Point mutations in a minibinder against a DUF7683 domain-containing protein

The target was a DUF7683 domain-containing protein from Flavobacteriaceae.

Target sequence: MKKDFKIQRSITFYEKSGETLIGERILLEEDFPLLELKRMFETSEKDPLLYEQYNINKEMANRIANMIDFSFDFDKYEYFFETFNVDLEIGNGVRSKDH

Starting binder sequence: DELKQYLAYLNRILENLEESKTPENYEFIIIQLAPIAEKFGFAKEAEEVKKKYEKNPEKVPEALKELIEKLKKKIREEMQ

Here is the predicted structure of the unmutated complex.
Amino acid sequence: MKKDFKIQRSITFYEKSGETLIGERILLEEDFPLLELKRMFETSEKDPLLYEQYNINKEMANRIANMIDFSFDFDKYEYFFETFNVDLEIGNGVRSKDH
Amino acid sequence: DELKQYLAYLNRILENLEESKTPENYEFIIIQLAPIAEKFGFAKEAEEVKKKYEKNPEKVPEALKELIEKLKKKIREEMQ
Repeated sequence: MKKDFKIQRSITFYEKSGETLIGERILLEEDFPLLELKRMFETSEKDPLLYEQYNINKEMANRIANMIDFSFDFDKYEYFFETFNVDLEIGNGVRSKDH
Repeated sequence: DELKQYLAYLNRILENLEESKTPENYEFIIIQLAPIAEKFGFAKEAEEVKKKYEKNPEKVPEALKELIEKLKKKIREEMQ
């Protein structure tokens, strides 16, 4: 079931206890093209479009901080790259999202 | 804790399922759940949901919710 979906990608962060989503930074494709994302996460052939959840480690965080204005605090949070399907009528960030 | 992170992600998927009621989103959620389902021993149930989608996409949301709740229950049991 691999096809091109209309999607929105984001960095999500959770309390280290793992129970609460604290926030989400929506990623724009122009800032984070698929090719750059694939280089960062070293993805398998099973997920060529990066639709699965990926943990963000400190090395990845350093690369991301050079690309966007986003601060990581690994003493407080765990961070993930996440992708969700979005409505075809809505471009980046028009639909209401929690964050 | 890795297990708690899966619970948080599953809760976010559930919220997305309730907010975006389209066959396209249901198919995407099946993709999101598949690796989690395999990890926690529910690969068969995930395949059953995929087959339901192929037959009648509009009837899948209840099956998706059931799979998510089974996964959450399994994960909570492993935390104890």

All structures and effects on binding described here were predicted by computation, not measured.

Trial 1. R12H/K50W was predicted to bind far more weakly than the starting design. Binder R12, on helix 1, had formed salt bridges with target E24 and E82 and lain against L21 and F84, while binder K50, on helix 3, had touched target M1. The variant could not be placed reliably on the target. Histidine, shorter and mostly neutral, probably could not replace the salt bridges, but the two mutations were not tested separately. Neither was kept.

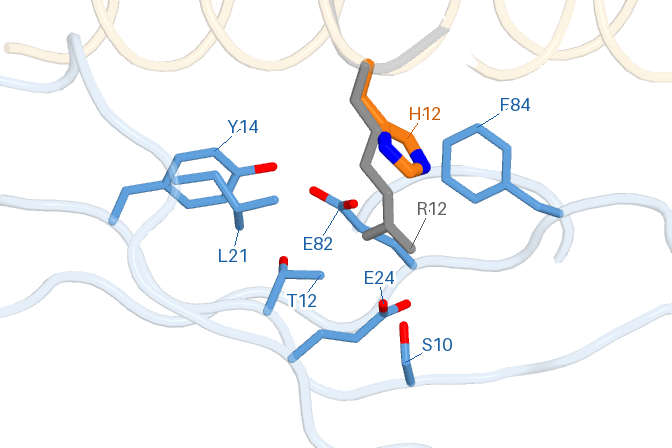
R12H laid onto the earlier pose near target L21, E24, E82 and F84, with the old side chain in gray, the new one in orange and target residues in blue. Only one of the repeated predictions is pictured each time, with dashes for its possible hydrogen bonds; a bond that most other predictions lack is treated as absent in the text.

Trial 2. With N16M, the binder was predicted to bind much more weakly, and the starting design was retained. Binder N16, on helix 1, had rested against target F84. Methionine might seem a natural partner for that ring, yet no dependable binding mode emerged. The position may prefer a polar tip, although the contacts did not show why.

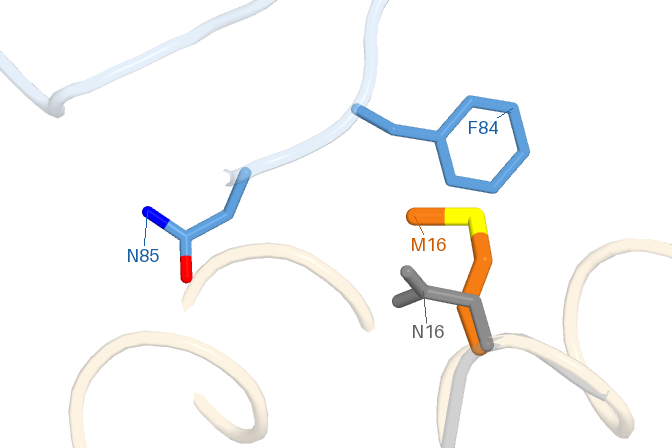
N16M laid onto the earlier pose, beside target F84 and N85.

Trial 3. E24L was predicted to bind far more weakly and was discarded. Binder E24, on helix 2, had contacted target F5 and N85 and formed hydrogen bonds to N85 and the K6 backbone. The leucine variant's placement was too uncertain for contacts to be assigned. A wholly nonpolar side chain was probably ill suited to this partly polar, lysine-rich region of the target.

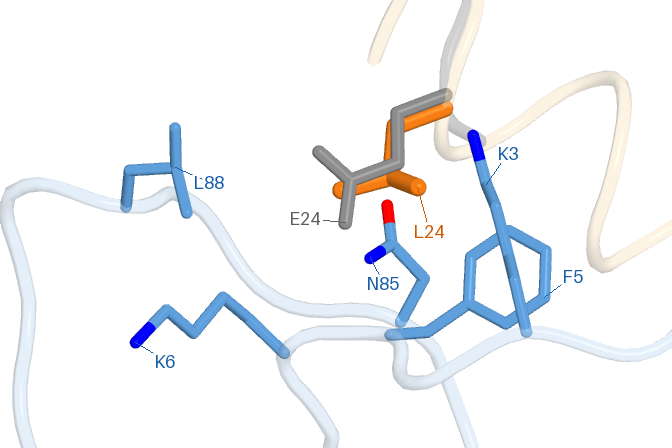
E24L superimposed on the earlier pose, with target K3, F5, K6 and N85.

Trial 4. A8L was predicted to bind more tightly and became the best design so far. Binder A8, on helix 1, had reached only target Y14, whereas leucine also reached E19 and F80. The larger aliphatic side chain probably filled space beside the two aromatic rings and buried more nonpolar surface. Nearby, binder K4 gained hydrogen bonds to the backbone of target K16 and G18, and binder Q5 bonded to target Q53, although binder I13 lost contact with target F84.

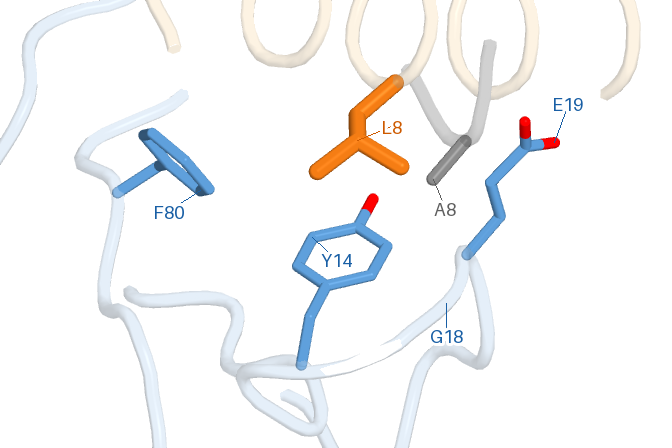
A8L with target Y14, G18, E19 and F80.

Trial 5. L8F was predicted to bind more weakly than the A8L design, so leucine stayed. Phenylalanine kept the contacts with target Y14, E19 and F80 and added E78. However, binder Y9 and R12 no longer lay against target E52 and E82, respectively, and binder Q32 lost its hydrogen bond to the target Y51 backbone. The rigid ring may have fitted this patch less well than leucine, despite touching more of it.

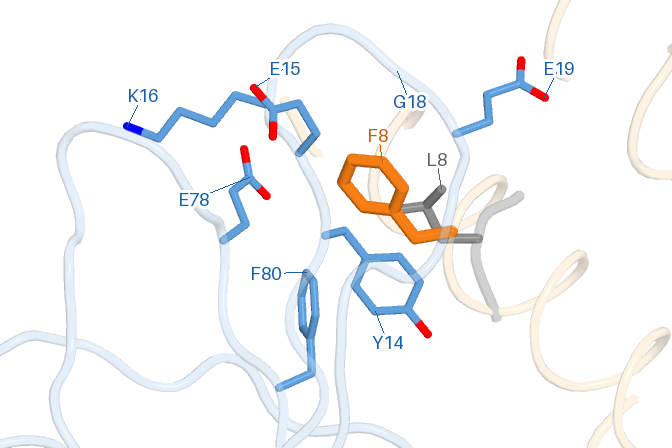
L8F with target Y14, E19, E78 and F80.

Trial 6. Q5Y left predicted binding about the same and was not adopted. Binder Q5, on helix 1, had formed a hydrogen bond to target Q53 and touched F80. Tyrosine gave up that bond and spread across target N55, E78 and F80, perhaps an even exchange. The contacts lost elsewhere in trial 5 disappeared here too, so those losses alone were unlikely to explain the L8F result.

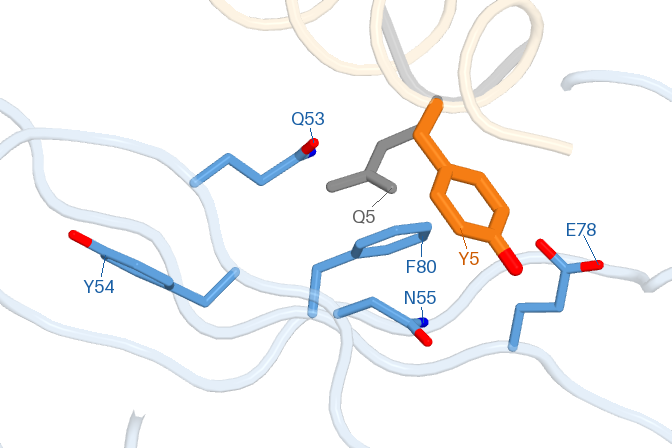
Q5Y with target Q53, N55, E78 and F80.

Trial 7. Y9T/Q32Y was predicted to bind far more weakly, and both mutations were dropped. Binder Y9, on helix 1, and Q32, on helix 2, had each formed a hydrogen bond to the backbone of target Y51. Y9 had also covered target E52 and Q53, and Q32 had bonded to the target T83 backbone. The variant gave no trustworthy complex. Shrinking one side chain while enlarging the other plausibly disrupted this shared site, but either could have been responsible.

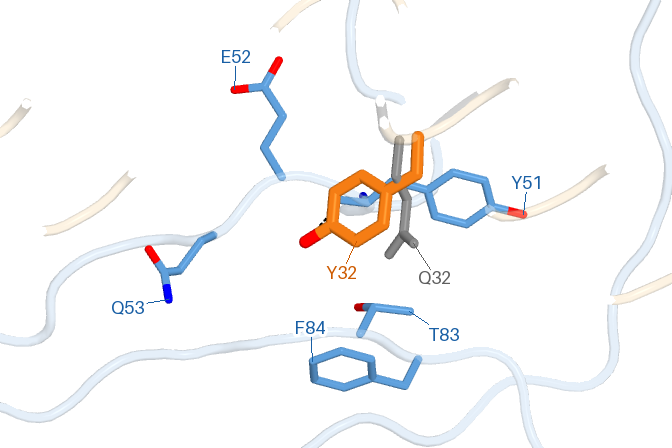
Q32Y with target Y51, E52, Q53, T83 and F84.

Trial 8. The R12D variant was predicted to bind more weakly and was set aside. Binder R12 had paired with target E24 and E82 and leaned on F84. With aspartate, the binder docked differently, and its D12 formed a hydrogen bond to the backbone of target L35. Placing a negative charge opposite two glutamates probably made the original arrangement unfavorable.

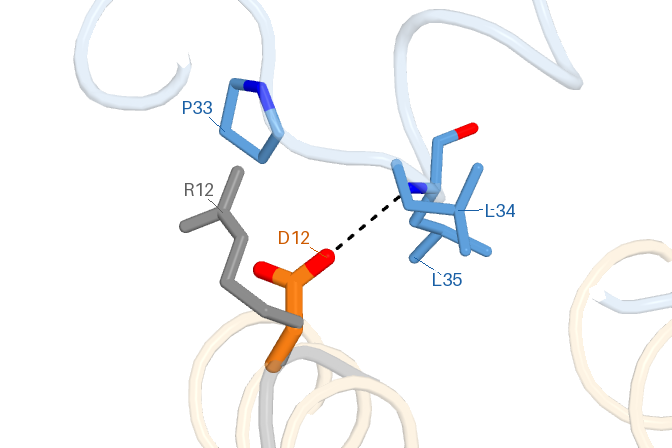
R12D with the old binder laid onto the new pose, near target P33, L34 and L35.

Trial 9. E24T was predicted to bind about as tightly as the A8L design, which remained the best design so far. Threonine still touched target F5 but lacked the glutamate's hydrogen bonds to target K6 and N85. The binder N25 backbone also lost its bond to target N85, while binder T22 gained one to target D87. The glutamate's hydrogen bonds thus appeared dispensable, suggesting that leucine's bulk or nonpolar character had been the difficulty in trial 3.

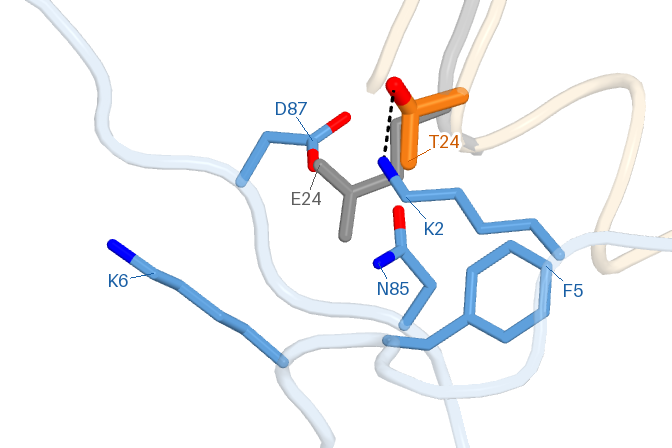
E24T with target F5, K6, N85 and D87.

Trial 10. F28Y was predicted to bind more weakly, and phenylalanine was retained. Binder F28, on helix 2, sat among target F5, I7, Y51, T83, F84 and N85. Tyrosine kept all these neighbors and added a hydrogen bond to the target T83 backbone, but binder Q32 lost its bond to target Y51, and binder E24 no longer rested on target N85. Burying a hydroxyl in this largely nonpolar pocket may have cost more than the new bond returned.

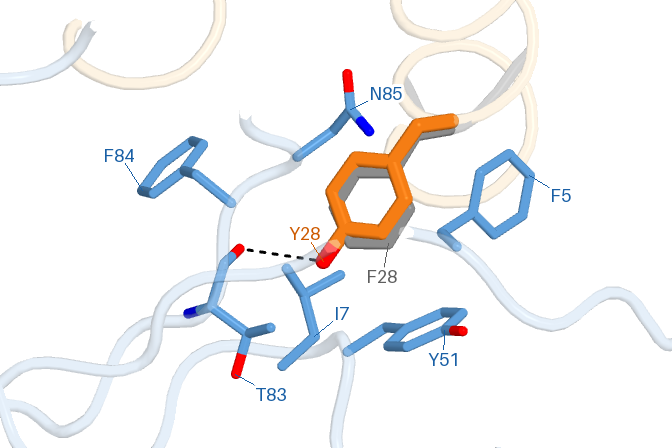
F28Y among target F5, I7, Y51, T83, F84 and N85.

Trial 11. E24D made little difference to predicted binding and was not carried forward. The shorter acid exchanged the contacts with target F5, K6 and N85 for a salt bridge to K3, and binder S20 gained a hydrogen bond to target D87. This region seemed to offer alternative partners for different polar side chains.

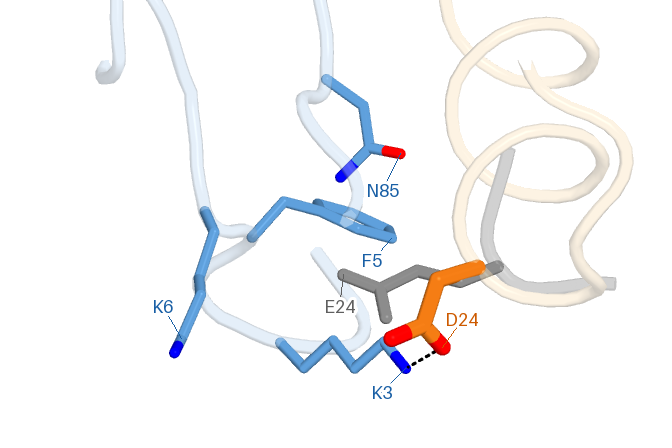
E24D with target K3, F5, K6 and N85.

Trial 12. E27L was predicted to bind far more weakly and was rejected. Binder E27, on helix 2, had formed a salt bridge with target K3 and lain against F5. With leucine, no reliable docking was found. As at binder position 24, a nonpolar replacement for an acid probably matched the target's lysine-rich N-terminal segment poorly.

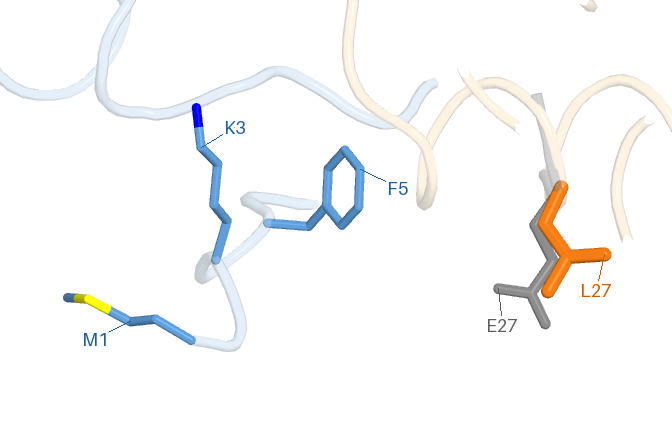
E27L with target M1, K3 and F5.

Trial 13. N16K was predicted to bind more tightly, making A8L/N16K the best design so far. Lysine, like asparagine, rested on target F84. Binder Y9 and I13 now touched that ring as well, while binder N25 lost its packing against target N85. Lysine can lay its methylene groups on a ring while keeping a charged end in water, which may explain its advantage over both the shorter asparagine and the uncharged methionine of trial 2.

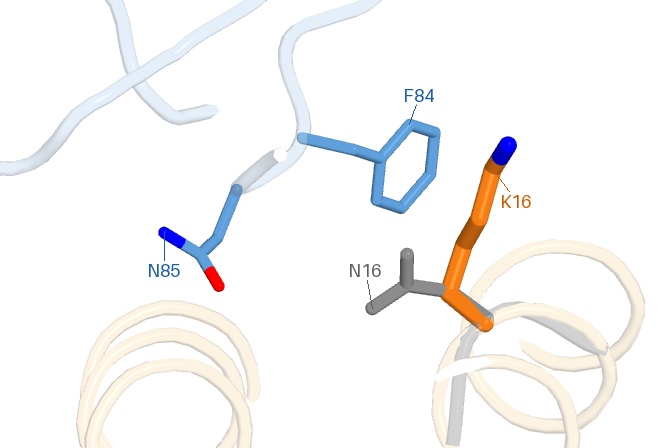
N16K beside target F84 and N85.

Trial 14. With K16L/F28L, the binder was predicted to bind much more weakly, so A8L/N16K stood. Binder K16 had contacted target F84, and binder F28 had occupied the pocket that includes target F5, I7 and Y51. The variant's position on the target was uncertain. Leucine may have underfilled the pocket, or repeated the effect of methionine at position 16; this trial could not distinguish the two.

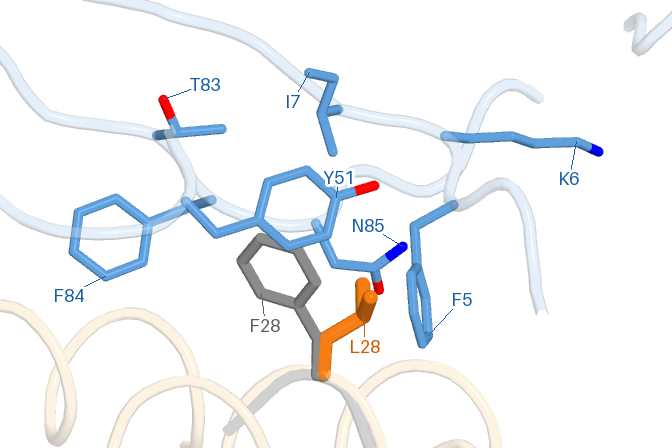
F28L laid onto the earlier pose, among target F5, I7, Y51, T83, F84 and N85.

Trial 15. K4R/Y9F was predicted to bind more tightly, and both mutations entered the best design so far. Binder K4, on helix 1, had formed hydrogen bonds to the backbone of target K16 and G18. Arginine bonded to the backbone of target E15 and G18, touched S17 and added a salt bridge to E78. Binder F9 lost the tyrosine's bond to target Y51 but stayed against E52, Q53 and F84. Elsewhere, binder N11 gained a hydrogen bond to target E19, and binder Q5 switched from the side chain of target Q53 to its backbone. Arginine's ability to engage several partners at once may have helped, but neither mutation was isolated.

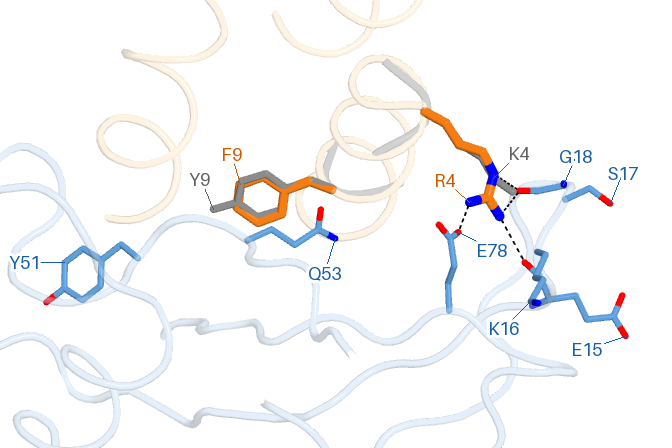
K4R/Y9F with target E15, S17, G18, Y51, Q53 and E78.

Trial 16. E24T, now made in the K4R/A8L/Y9F/N16K design, was predicted to bind about equally well and was not kept. Here binder E24 had a salt bridge to target K2 in addition to its contacts with F5, K6 and N85. Threonine retained only the F5 contact and formed a hydrogen bond to target K3, again suggesting that a small polar residue sufficed.

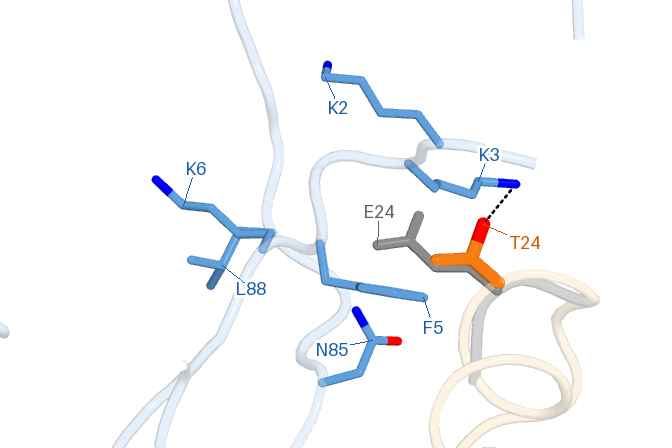
E24T with target K2, K3, F5, K6 and N85.

Trial 17. E24T/F40V left predicted binding essentially unchanged, and neither mutation was adopted. Binder T24 touched only target F5, without the glutamate's polar interactions. Binder position 40, on helix 2, made no persistent contact with the target as either residue. Binder P35 gained contact with target E52, while the binder N25 backbone lost its hydrogen bond to target N85. Comparison with trial 16 suggested that F40V had little effect of its own.

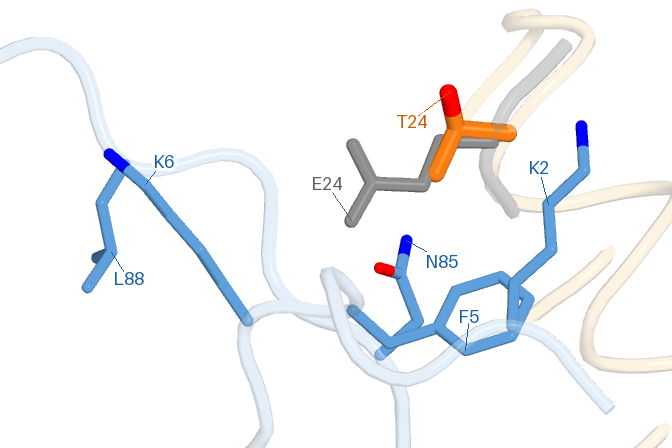
E24T with target K2, F5, K6, N85 and L88.

The best design overall was K4R/A8L/Y9F/N16K, from trial 15. It was predicted to bind far more tightly than the starting design, and its interface was modelled with confidence.

Final binder sequence: DELRQYLLFLNRILEKLEESKTPENYEFIIIQLAPIAEKFGFAKEAEEVKKKYEKNPEKVPEALKELIEKLKKKIREEMQ

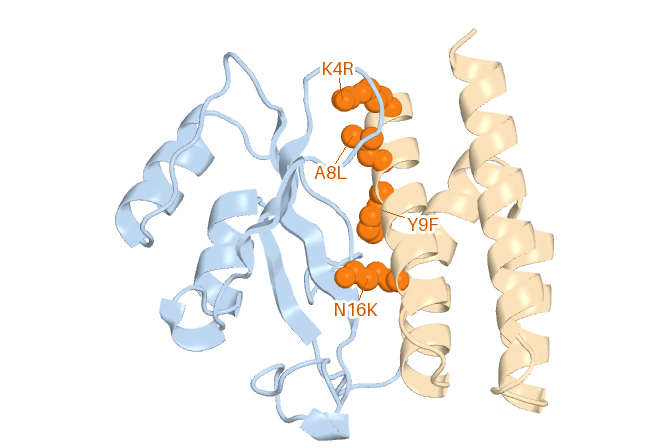
The whole final complex, with the target in pale blue, the binder in pale orange and the side chains of K4R/A8L/Y9F/N16K as orange spheres.

Taken together, the predictions favored an interface carried by binder helices 1 and 2, with closely fitted nonpolar side chains flanked by charged or polar ones. Binder position 8 preferred leucine to alanine or phenylalanine against target Y14 and F80, and position 28 preferred phenylalanine to tyrosine in the pocket around target F5, I7 and Y51. Arginine was favored at binder position 12, opposite target E24 and E82, as were lysine at 16, over target F84, and glutamate at 27, near the target's N-terminal lysines. Arginine at binder position 4, an aromatic ring at 9 and a backbone-bonding glutamine at 32 were also supported, though only by paired mutations. Binder position 24 accepted glutamate, aspartate or threonine. The predictions disfavored charge reversal at 12 and, most strongly among single mutations, the nonpolar replacements tried at 16, 24 and 27, even though each of these positions lay beside an aromatic ring of the target.